# Fitting a nanobody to the helices of a STAS domain

How does a protein grip a surface that offers mostly small and greasy side chains? Our site, on a STAS domain-containing protein from Magnetospirillum, is largely helical, with glycines, valines and a methionine among a few aromatic and polar groups. Nonpolar contact has little directionality, so a binder must find its position through matching shape and well-placed hydrogen bonds.

The target: MDGGIVICLTGRVDYAAVGSFTSIIETAQELSPKRLLVDMTQVSGIDSVGFGLMIMLREALPTAQIVLSGAEGVAKRLLGLFDASSLFEIRE

The starting nanobody, 121 residues long: EVQLVESGGGLVQPGGSLRLSCAASGRTSGIFLMGWFRQAPGKGRELVASILVSDDQPYYPDSVEGRFTISRDNAKRMVYLQMNSLRAEDTAVYYCAALRLTRSRKPSFYWGQGTQVTVSS

The predicted pose of the binder on its target:
């Protein structure tokens, strides 16, 4: 299918999110979307390990456009520190 | 830089088993996650297993149905994939992968070169 899919992240994107990212990657690879929107409006925090998991998602879907949307507060600041815009499209 | 070298691939009959190995060398301090992906002809690279270095907690997508087991030998800097009950659809190049935090705590992702697994019916 040509469409995009939306994934909603909740809570902390850190060490504890490895299982969730495993499931996200499996689903996304099965659907092979051209565009993946990652809704971060309910993300409460992110750390270096969590950003590493997001890089793994990027590597798993090398041809998809991955959009990070709705990050606020500390999460938004940390995405800036990691230069997330170099790997992802960033939206408010 | 991290180097990842896979071994153990080969030709096997359906229902058979193989054990893949991945040796990590170079700047291996800071590796926090290792895993295996596979790529069948005409498809993208599919995650099949990962393992957290801190506690050796494994993670598997539902598609492998308990047939694959990832494990690690910390002293030897090795990660393994035990593949049982192999099926034709498991035919792929299998890649070792690693996530590492640098001393500045920036994550980096590394791929191995791959090892071929062929399940012939």
């Amino acid at each position: 299918m040509d469409g995009g899919i939306v994934i909603c992240l909740t809570g902390r994107v850190d060490y504890a999110a490895v299982g969730s990212f495993t499931s996200i990657i499996e689903t996304a690879q099965e659907l092979s979307p051209k565009r993946l929107l990652v809704d971060m409006t309910q993300v409460s925090g992110i750390d270096s390990v969590g950003f590493g998991l997001m890089i793994m998602l990027r590597e798993a879907l090398p041809t998809a456009q991955i959009v990070l949307s709705g990050a606020e507060g500390v999460a938004k600041r940390l995405l800036g520190l990691f230069d997330a815009s170099s790997l992802f499209e960033i939206r408010e | 830089e991290v180097q990842l070298v896979e071994s153990g691939g080969g030709l096997v009959q359906p229902g058979g088993s193989l054990r893949l190995s991945c040796a990590a060398s170079g700047r291996t301090s800071g590796i926090f996650l290792m895993g295996w992906f596979r790529q069948a002809p005409g498809k993208g690279r599919e995650l099949v297993a990962s393992i957290l270095v801190s506690d050796d907690q494994p993670y598997y997508p539902d598609s492998v149905e308990g047939r694959f087991t990832i494990s690690r030998d910390n002293a030897k800097r090795m990660v393994y994939l035990q593949m049982n009950s192999l099926r034709a659809e498991d035919t792929a190049v299998y890649y070792c992968a690693a996530l590492r935090l640098t001393r500045s705590r920036k994550p980096s992702f590394y791929w191995g070169q791959g090892t071929q697994v062929t399940v012939s019916s």

We number each chain sequentially, without an antibody numbering scheme. Every structure and every change in binding here is a computer prediction, with no laboratory measurement behind it. Each mutant is made from, and compared with, the best design so far, which we call the template. Replacements are always in the binder, whose three variable loops are CDR1, CDR2 and CDR3.

## Q57R/T102G/P107L/F109L

In CDR3, P107 rests on target F51, G52 and I55, and F109 on I55, M56 and E59. Q57 in CDR2 and T102 in CDR3 make no lasting contact. This mutant scores far below the template and has no reliable binding pose. Altering two packing residues is a plausible cause, but we cannot separate four replacements.

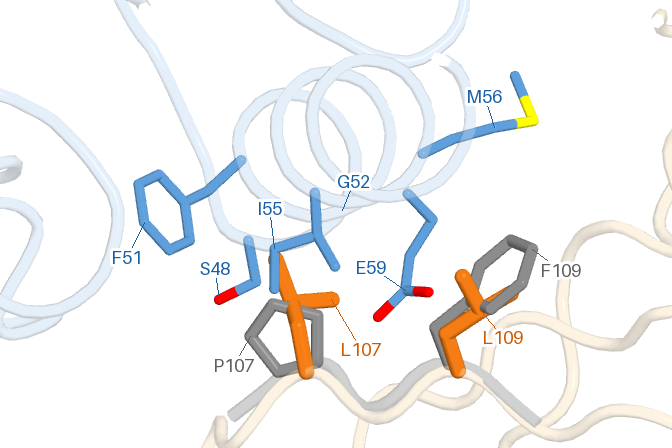
P107L/F109L overlaid on the earlier pose near target F51, I55 and M56, with old side chains gray, new ones orange and target residues blue. Only one of the repeated predictions is pictured each time, with dashes for its possible hydrogen bonds; the discussion ignores those that don't recur across predictions.

## F109W

Now only F109 changes, trading its ring against target I55, M56 and E59 for a larger one. Predicted affinity decreases sharply, and the placement becomes uncertain. Tryptophan may be too broad for this spot on the helix.

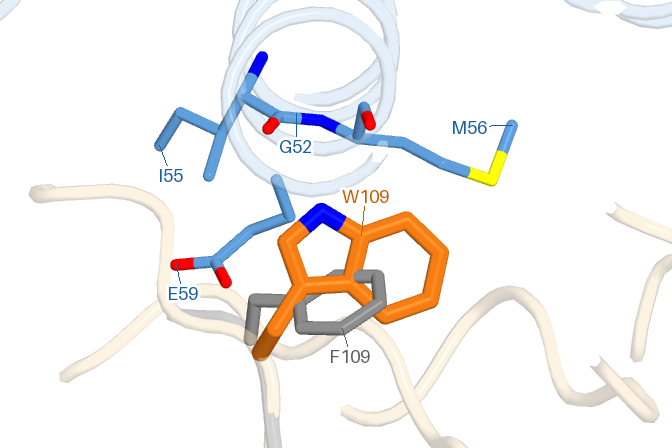
F109W overlaid on the earlier pose, beside target I55, M56 and E59.

## Y59L

Y59 in CDR2 lies against target V18 and G19. Leucine brings a large predicted loss, with no dependable pose. Glycine leaves a helix surface exposed, and a flat ring probably covers it better than a branched chain does.

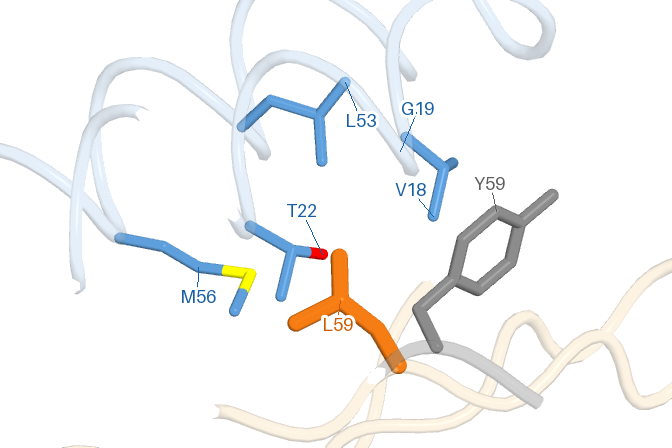
Y59L with target V18, G19 and T22.

## L99T

L99 in CDR3 contacts target G52, L53 and M56. Threonine is expected to hurt badly, and no clear binding mode emerges. Shorter and more polar, it likely leaves this greasy patch poorly covered.

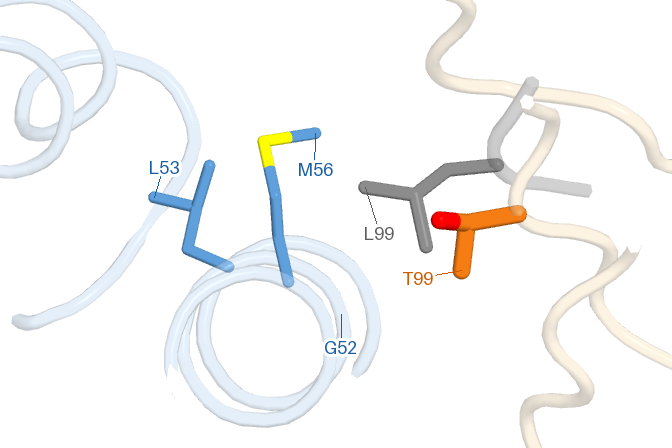
L99T with target G52, L53 and M56.

## P58T

P58 in CDR2 has no persistent contact with the target. The mutant scores above the template and takes its place. Threonine makes no steady contact either, and binder L33 loses target V18, so the contacts don't explain the gain. Removing proline's ring may let the loop settle differently.

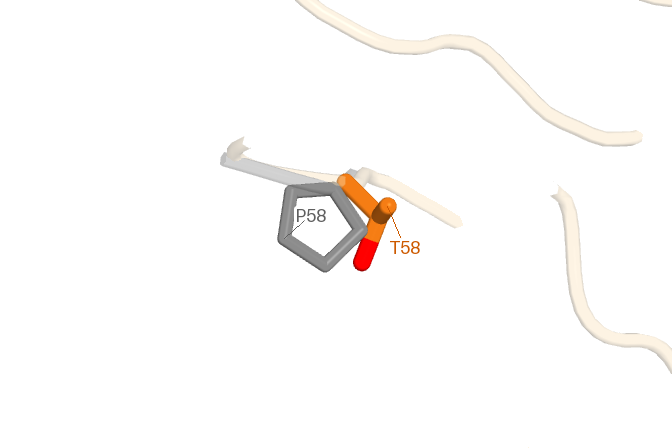
P58T, with no target residue near enough to draw.

## F32Y/S50G/Y59W/F109D

On this template, F32 in CDR1 touches target Y15 and V49, S50 grazes V18 and T22, Y59 covers V18, G19 and T22, and F109 meets I55, M56 and E59. The predicted loss is severe, and the pose is unresolved. Aspartate beside nonpolar residues and an acidic E59 is a suspect, though any of the four could contribute.

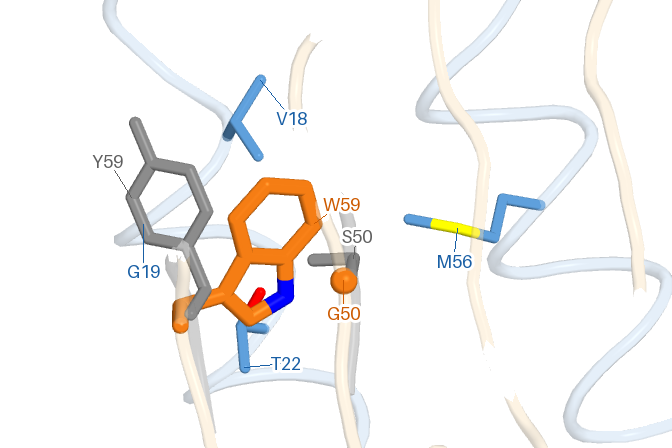
Y59W/S50G overlaid on the earlier pose, near target V18, G19 and T22.

## L52S

L52 in CDR2 bridges target Y15 and V18. With serine, predicted affinity falls a long way. The new residue still touches Y15 but misses V18, suggesting that leucine's nonpolar reach matters.

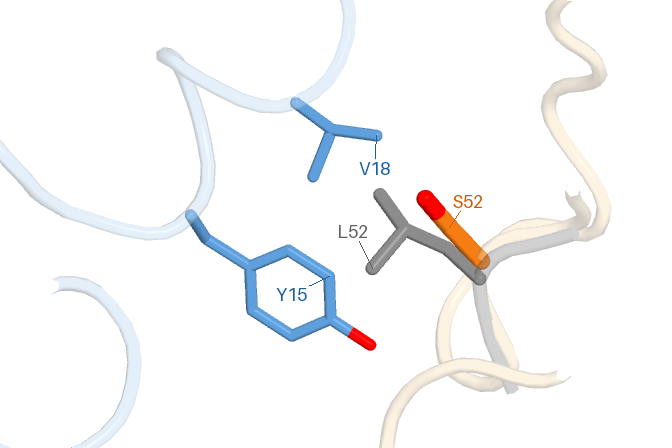
L52S with target Y15 and V18.

## Q57R

Here Q57, which has no stable hold on the target, is replaced alone. The mutant scores well below the template. Arginine finds no steady partner either, so the contacts leave this result unexplained.

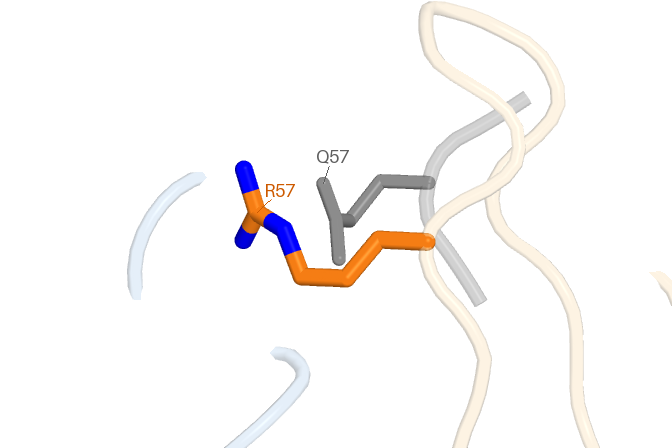
Q57R, with no target residue within drawing range.

## P107N

P107 now nestles among target F51, G52, I55 and F82. Asparagine gives a large predicted loss and no trustworthy pose. A polar amide probably suits this hydrophobic cluster poorly, and the loop also gives up proline's rigidity.

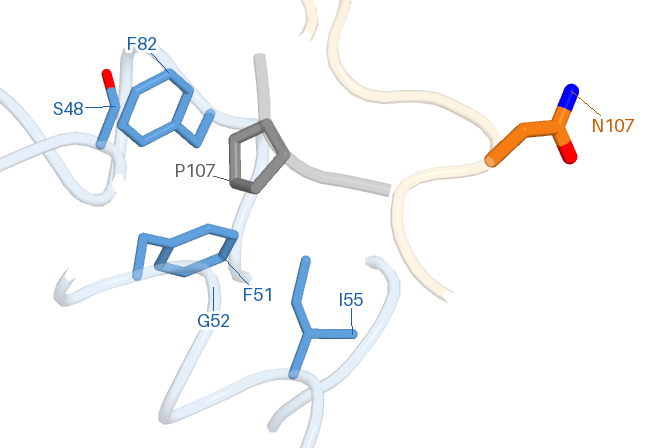
P107N overlaid on the earlier pose, near target F51, I55 and F82.

## M34T/D56G/P107L/F109S

M34 in CDR1 and D56 in CDR2 lack steady contacts, while P107 and F109 together cover target F51, G52, I55, M56, E59 and F82. The combination is expected to hurt greatly, and the binder has no well-defined position. Disrupted CDR3 packing is a reasonable guess, although no single replacement is isolated.

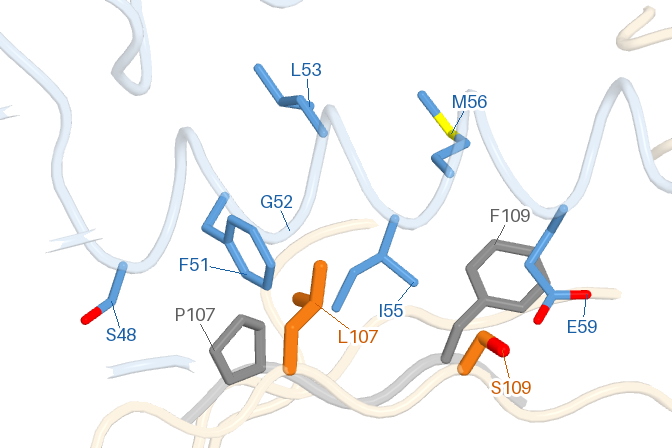
P107L/F109S overlaid on the earlier pose, near target F51, I55 and M56.

## F32Y

This replacement adds one hydroxyl to the ring that touches target Y15 and V49. Predicted affinity drops steeply. The tyrosine packs against S48 and V49 and hydrogen-bonds to the S48 backbone, but the pose moves. Binder R105 loses its backbone bond to S48, P107 leaves G52, and F109 leaves M56. The new bond apparently comes at the expense of CDR3's fit.

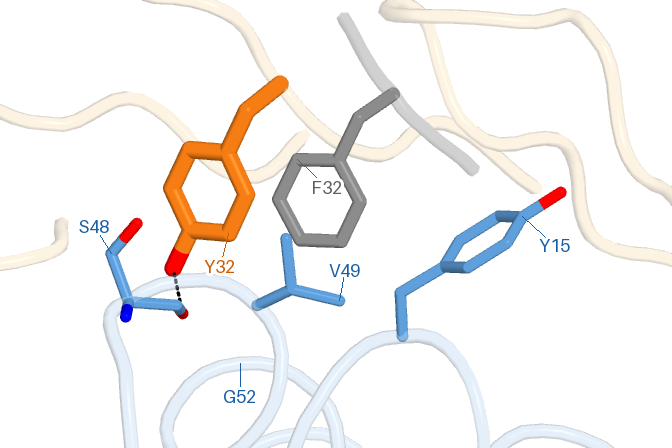
F32Y with target Y15, S48 and V49.

## L52V/L101S/K106F/P107Y

L52 contacts target Y15 and V18. In CDR3, L101 touches S48, K106 touches F82, and P107 sits among F51, G52, I55 and F82. This mutant scores far below the template, without a credible pose. Two side chains shrink and two become aromatic, so both gaps and crowding are possible.

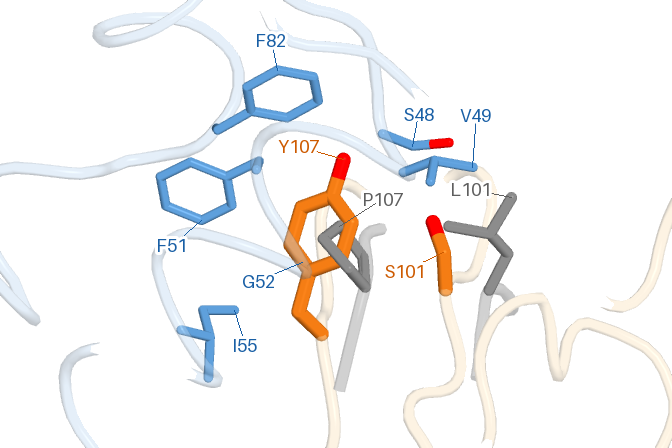
P107Y/L101S with target S48, F51, I55 and F82.

## R105G

R105 in CDR3 makes a backbone hydrogen bond to target S48. Glycine yields a predicted gain, and this mutant becomes the template. The bond survives, so it does not need the arginine side chain. Glycine may ease the loop's turn, although the contacts themselves show no cause.

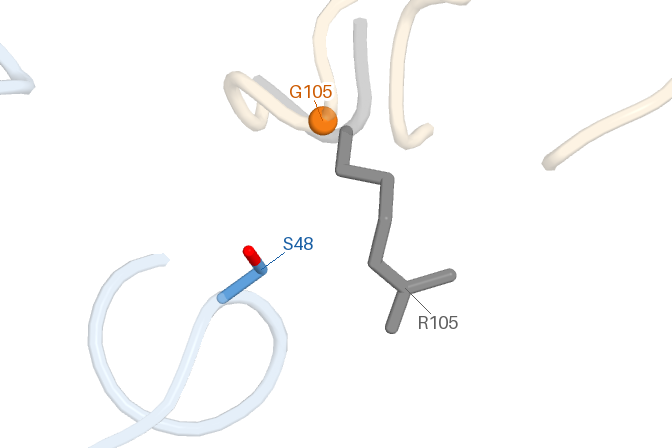
R105G with target S48.

## Q57R

We revisit Q57, still without a steady contact, on the template carrying G105. The result is a large predicted loss. Arginine only brushes target Y15, and the binder shifts. Its F32 gains S48, L33 gains Y15, and S50 hydrogen-bonds to Y15, but framework residues F37, R45 and L47 lose A60, Q29 and T22, respectively. The trade seems unfavorable in this setting.

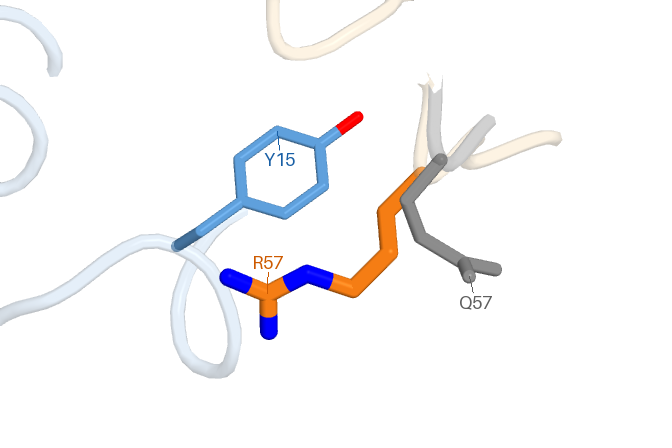
Q57R near target Y15, with the old binder overlaid on the new pose.

## F32L/M34L/Q57R/K106R

In the template, F32 touches target V49 and K106 touches F82, while M34 and Q57 have no regular partners. Predicted affinity increases, and we carry all four replacements forward.

The pose shifts. L32 contacts target S48 and V49, and L34 still has no steady contact. R57 packs on Y15 and makes a backbone hydrogen bond to it, while binder L33 and S50 also engage Y15. R106 lies against F82 and L87, forms a salt bridge with D83 and hydrogen-bonds to S86. Meanwhile, binder L33, F37 and L47 give up M56, A60 and T22, respectively.

No one replacement earns the credit. Since Q57R alone scores far lower on the same template, its effect appears to depend on its companions.

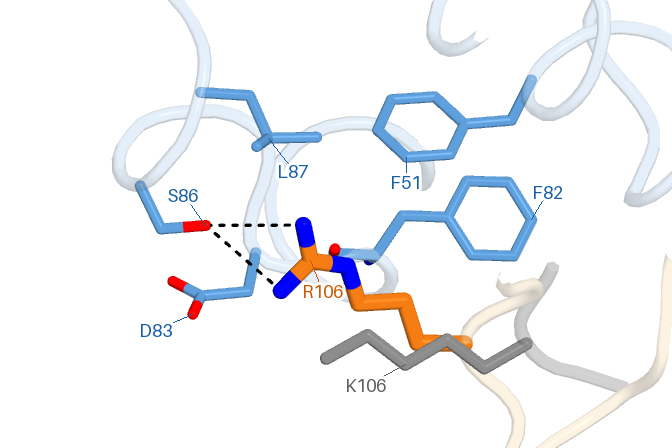
K106R with target F82, D83, S86 and L87.

## S50L

S50, at the start of CDR2, now makes two hydrogen bonds with target Y15, one involving backbone. Leucine is expected to hurt severely, and the pose can no longer be assigned with confidence. It removes the hydroxyl and adds bulk, probably disrupting a close polar fit.

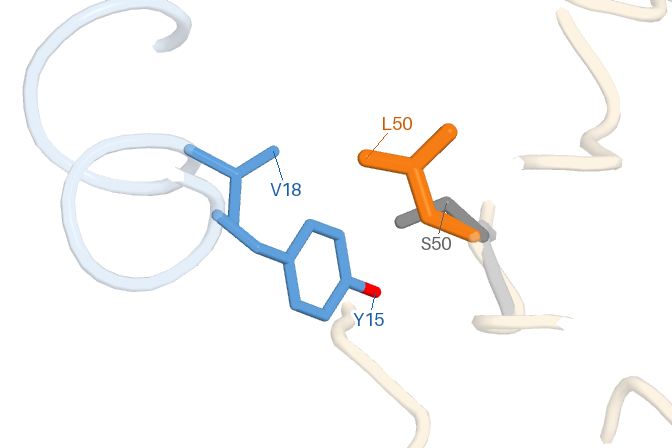
S50L overlaid on the earlier pose, beside target Y15 and V18.

## R106K

We restore lysine where R106 touches target F82 and L87 and bonds with D83 and S86. Predicted affinity is essentially unchanged, and the template keeps arginine. Lysine retains the salt bridge and hydrogen bond, packing on D83 instead of F82 and L87. Either positive side chain seems adequate, so arginine itself is unlikely to explain the earlier gain.

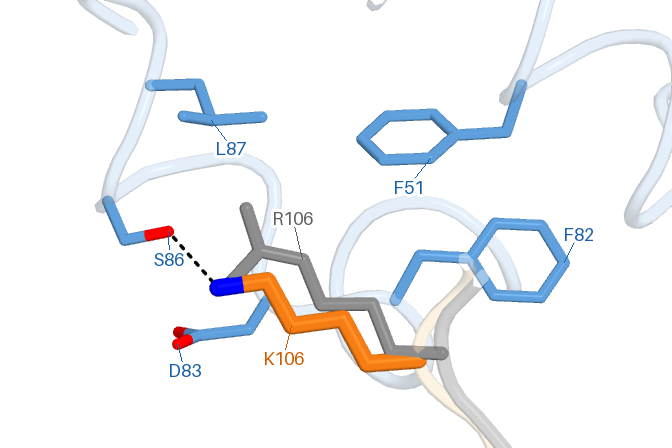
R106K with target F82, D83, S86 and L87.

## P107L

In the current pose, P107 contacts target S48, F51 and F82. The mutant scores below the template. Leucine keeps S48 and F51 but exchanges F82 for I55, and binder R106 loses both F82 and its bond to S86. Proline likely offers more than nonpolar surface, shaping the loop so that its neighbor can engage.

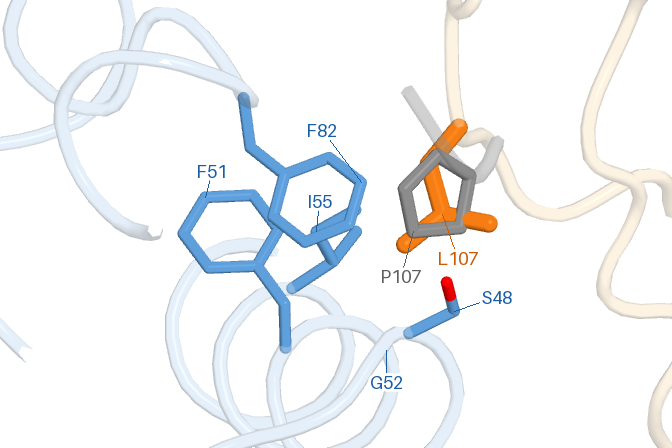
P107L with target S48, F51, I55 and F82.

## I51M/Y59G/L99W/P107E

I51 in CDR2 skims target Y15. Y59 makes a backbone hydrogen bond to Y15 and covers V18, G19 and T22. L99 rests on G52, and P107 on S48, F51 and F82. Predicted affinity decreases dramatically, with no convincing pose. The lost ring, the added bulk and a charge beside phenylalanines could each be responsible.

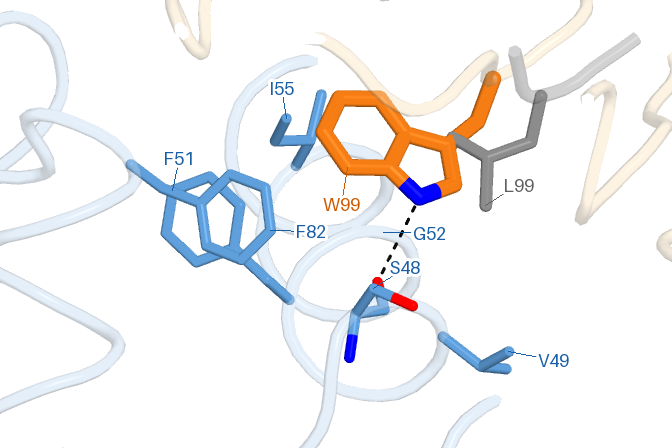
L99W with target S48, V49, F51 and G52.

## What this target asks of a binder

The best design carries F32L/M34L/Q57R/P58T/R105G/K106R. It scores far above the starting nanobody, and its interface is predicted with confidence.

Its sequence: EVQLVESGGGLVQPGGSLRLSCAASGRTSGILLLGWFRQAPGKGRELVASILVSDDRTYYPDSVEGRFTISRDNAKRMVYLQMNSLRAEDTAVYYCAALRLTRSGRPSFYWGQGTQVTVSS

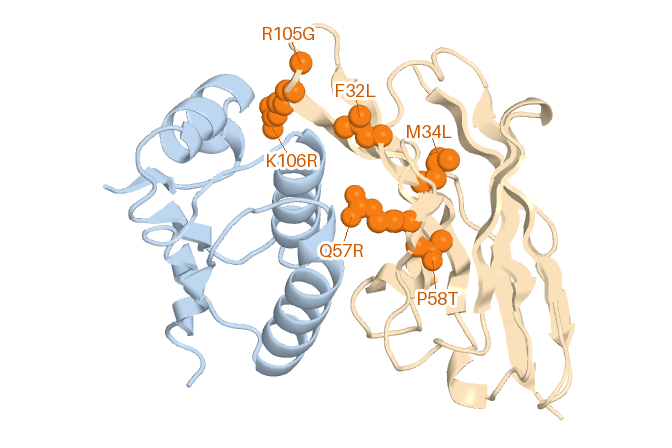
The whole final complex, with the target pale blue, the binder pale orange and side chains that differ from the start as orange spheres.

The predictions favor a binder that surrounds target Y15, using L33, S50, L52, R57 and Y59. Position 50 suits a small hydrogen-bonding side chain, 52 a leucine-sized nonpolar one, and 59 a tyrosine lying across target V18, G19 and T22.

Along the target helix from S48 to M56, they favor closely fitted nonpolar groups: binder L32, L99, P107 and F109, with framework F37 and L47 against M56. At the edge, arginine or lysine at binder position 106 pairs with target D83 and S86. Threonine at 58 and glycine at 105 are also expected to help, perhaps through loop shape.

The predictions argue against polar replacements at 52, 99 and 107, leucine at 50, 59 or 107, and a larger ring at 109. They also caution against valuing a contact in isolation: tyrosine at 32 gains a hydrogen bond yet scores far lower, and arginine at 57 is favored only alongside other replacements.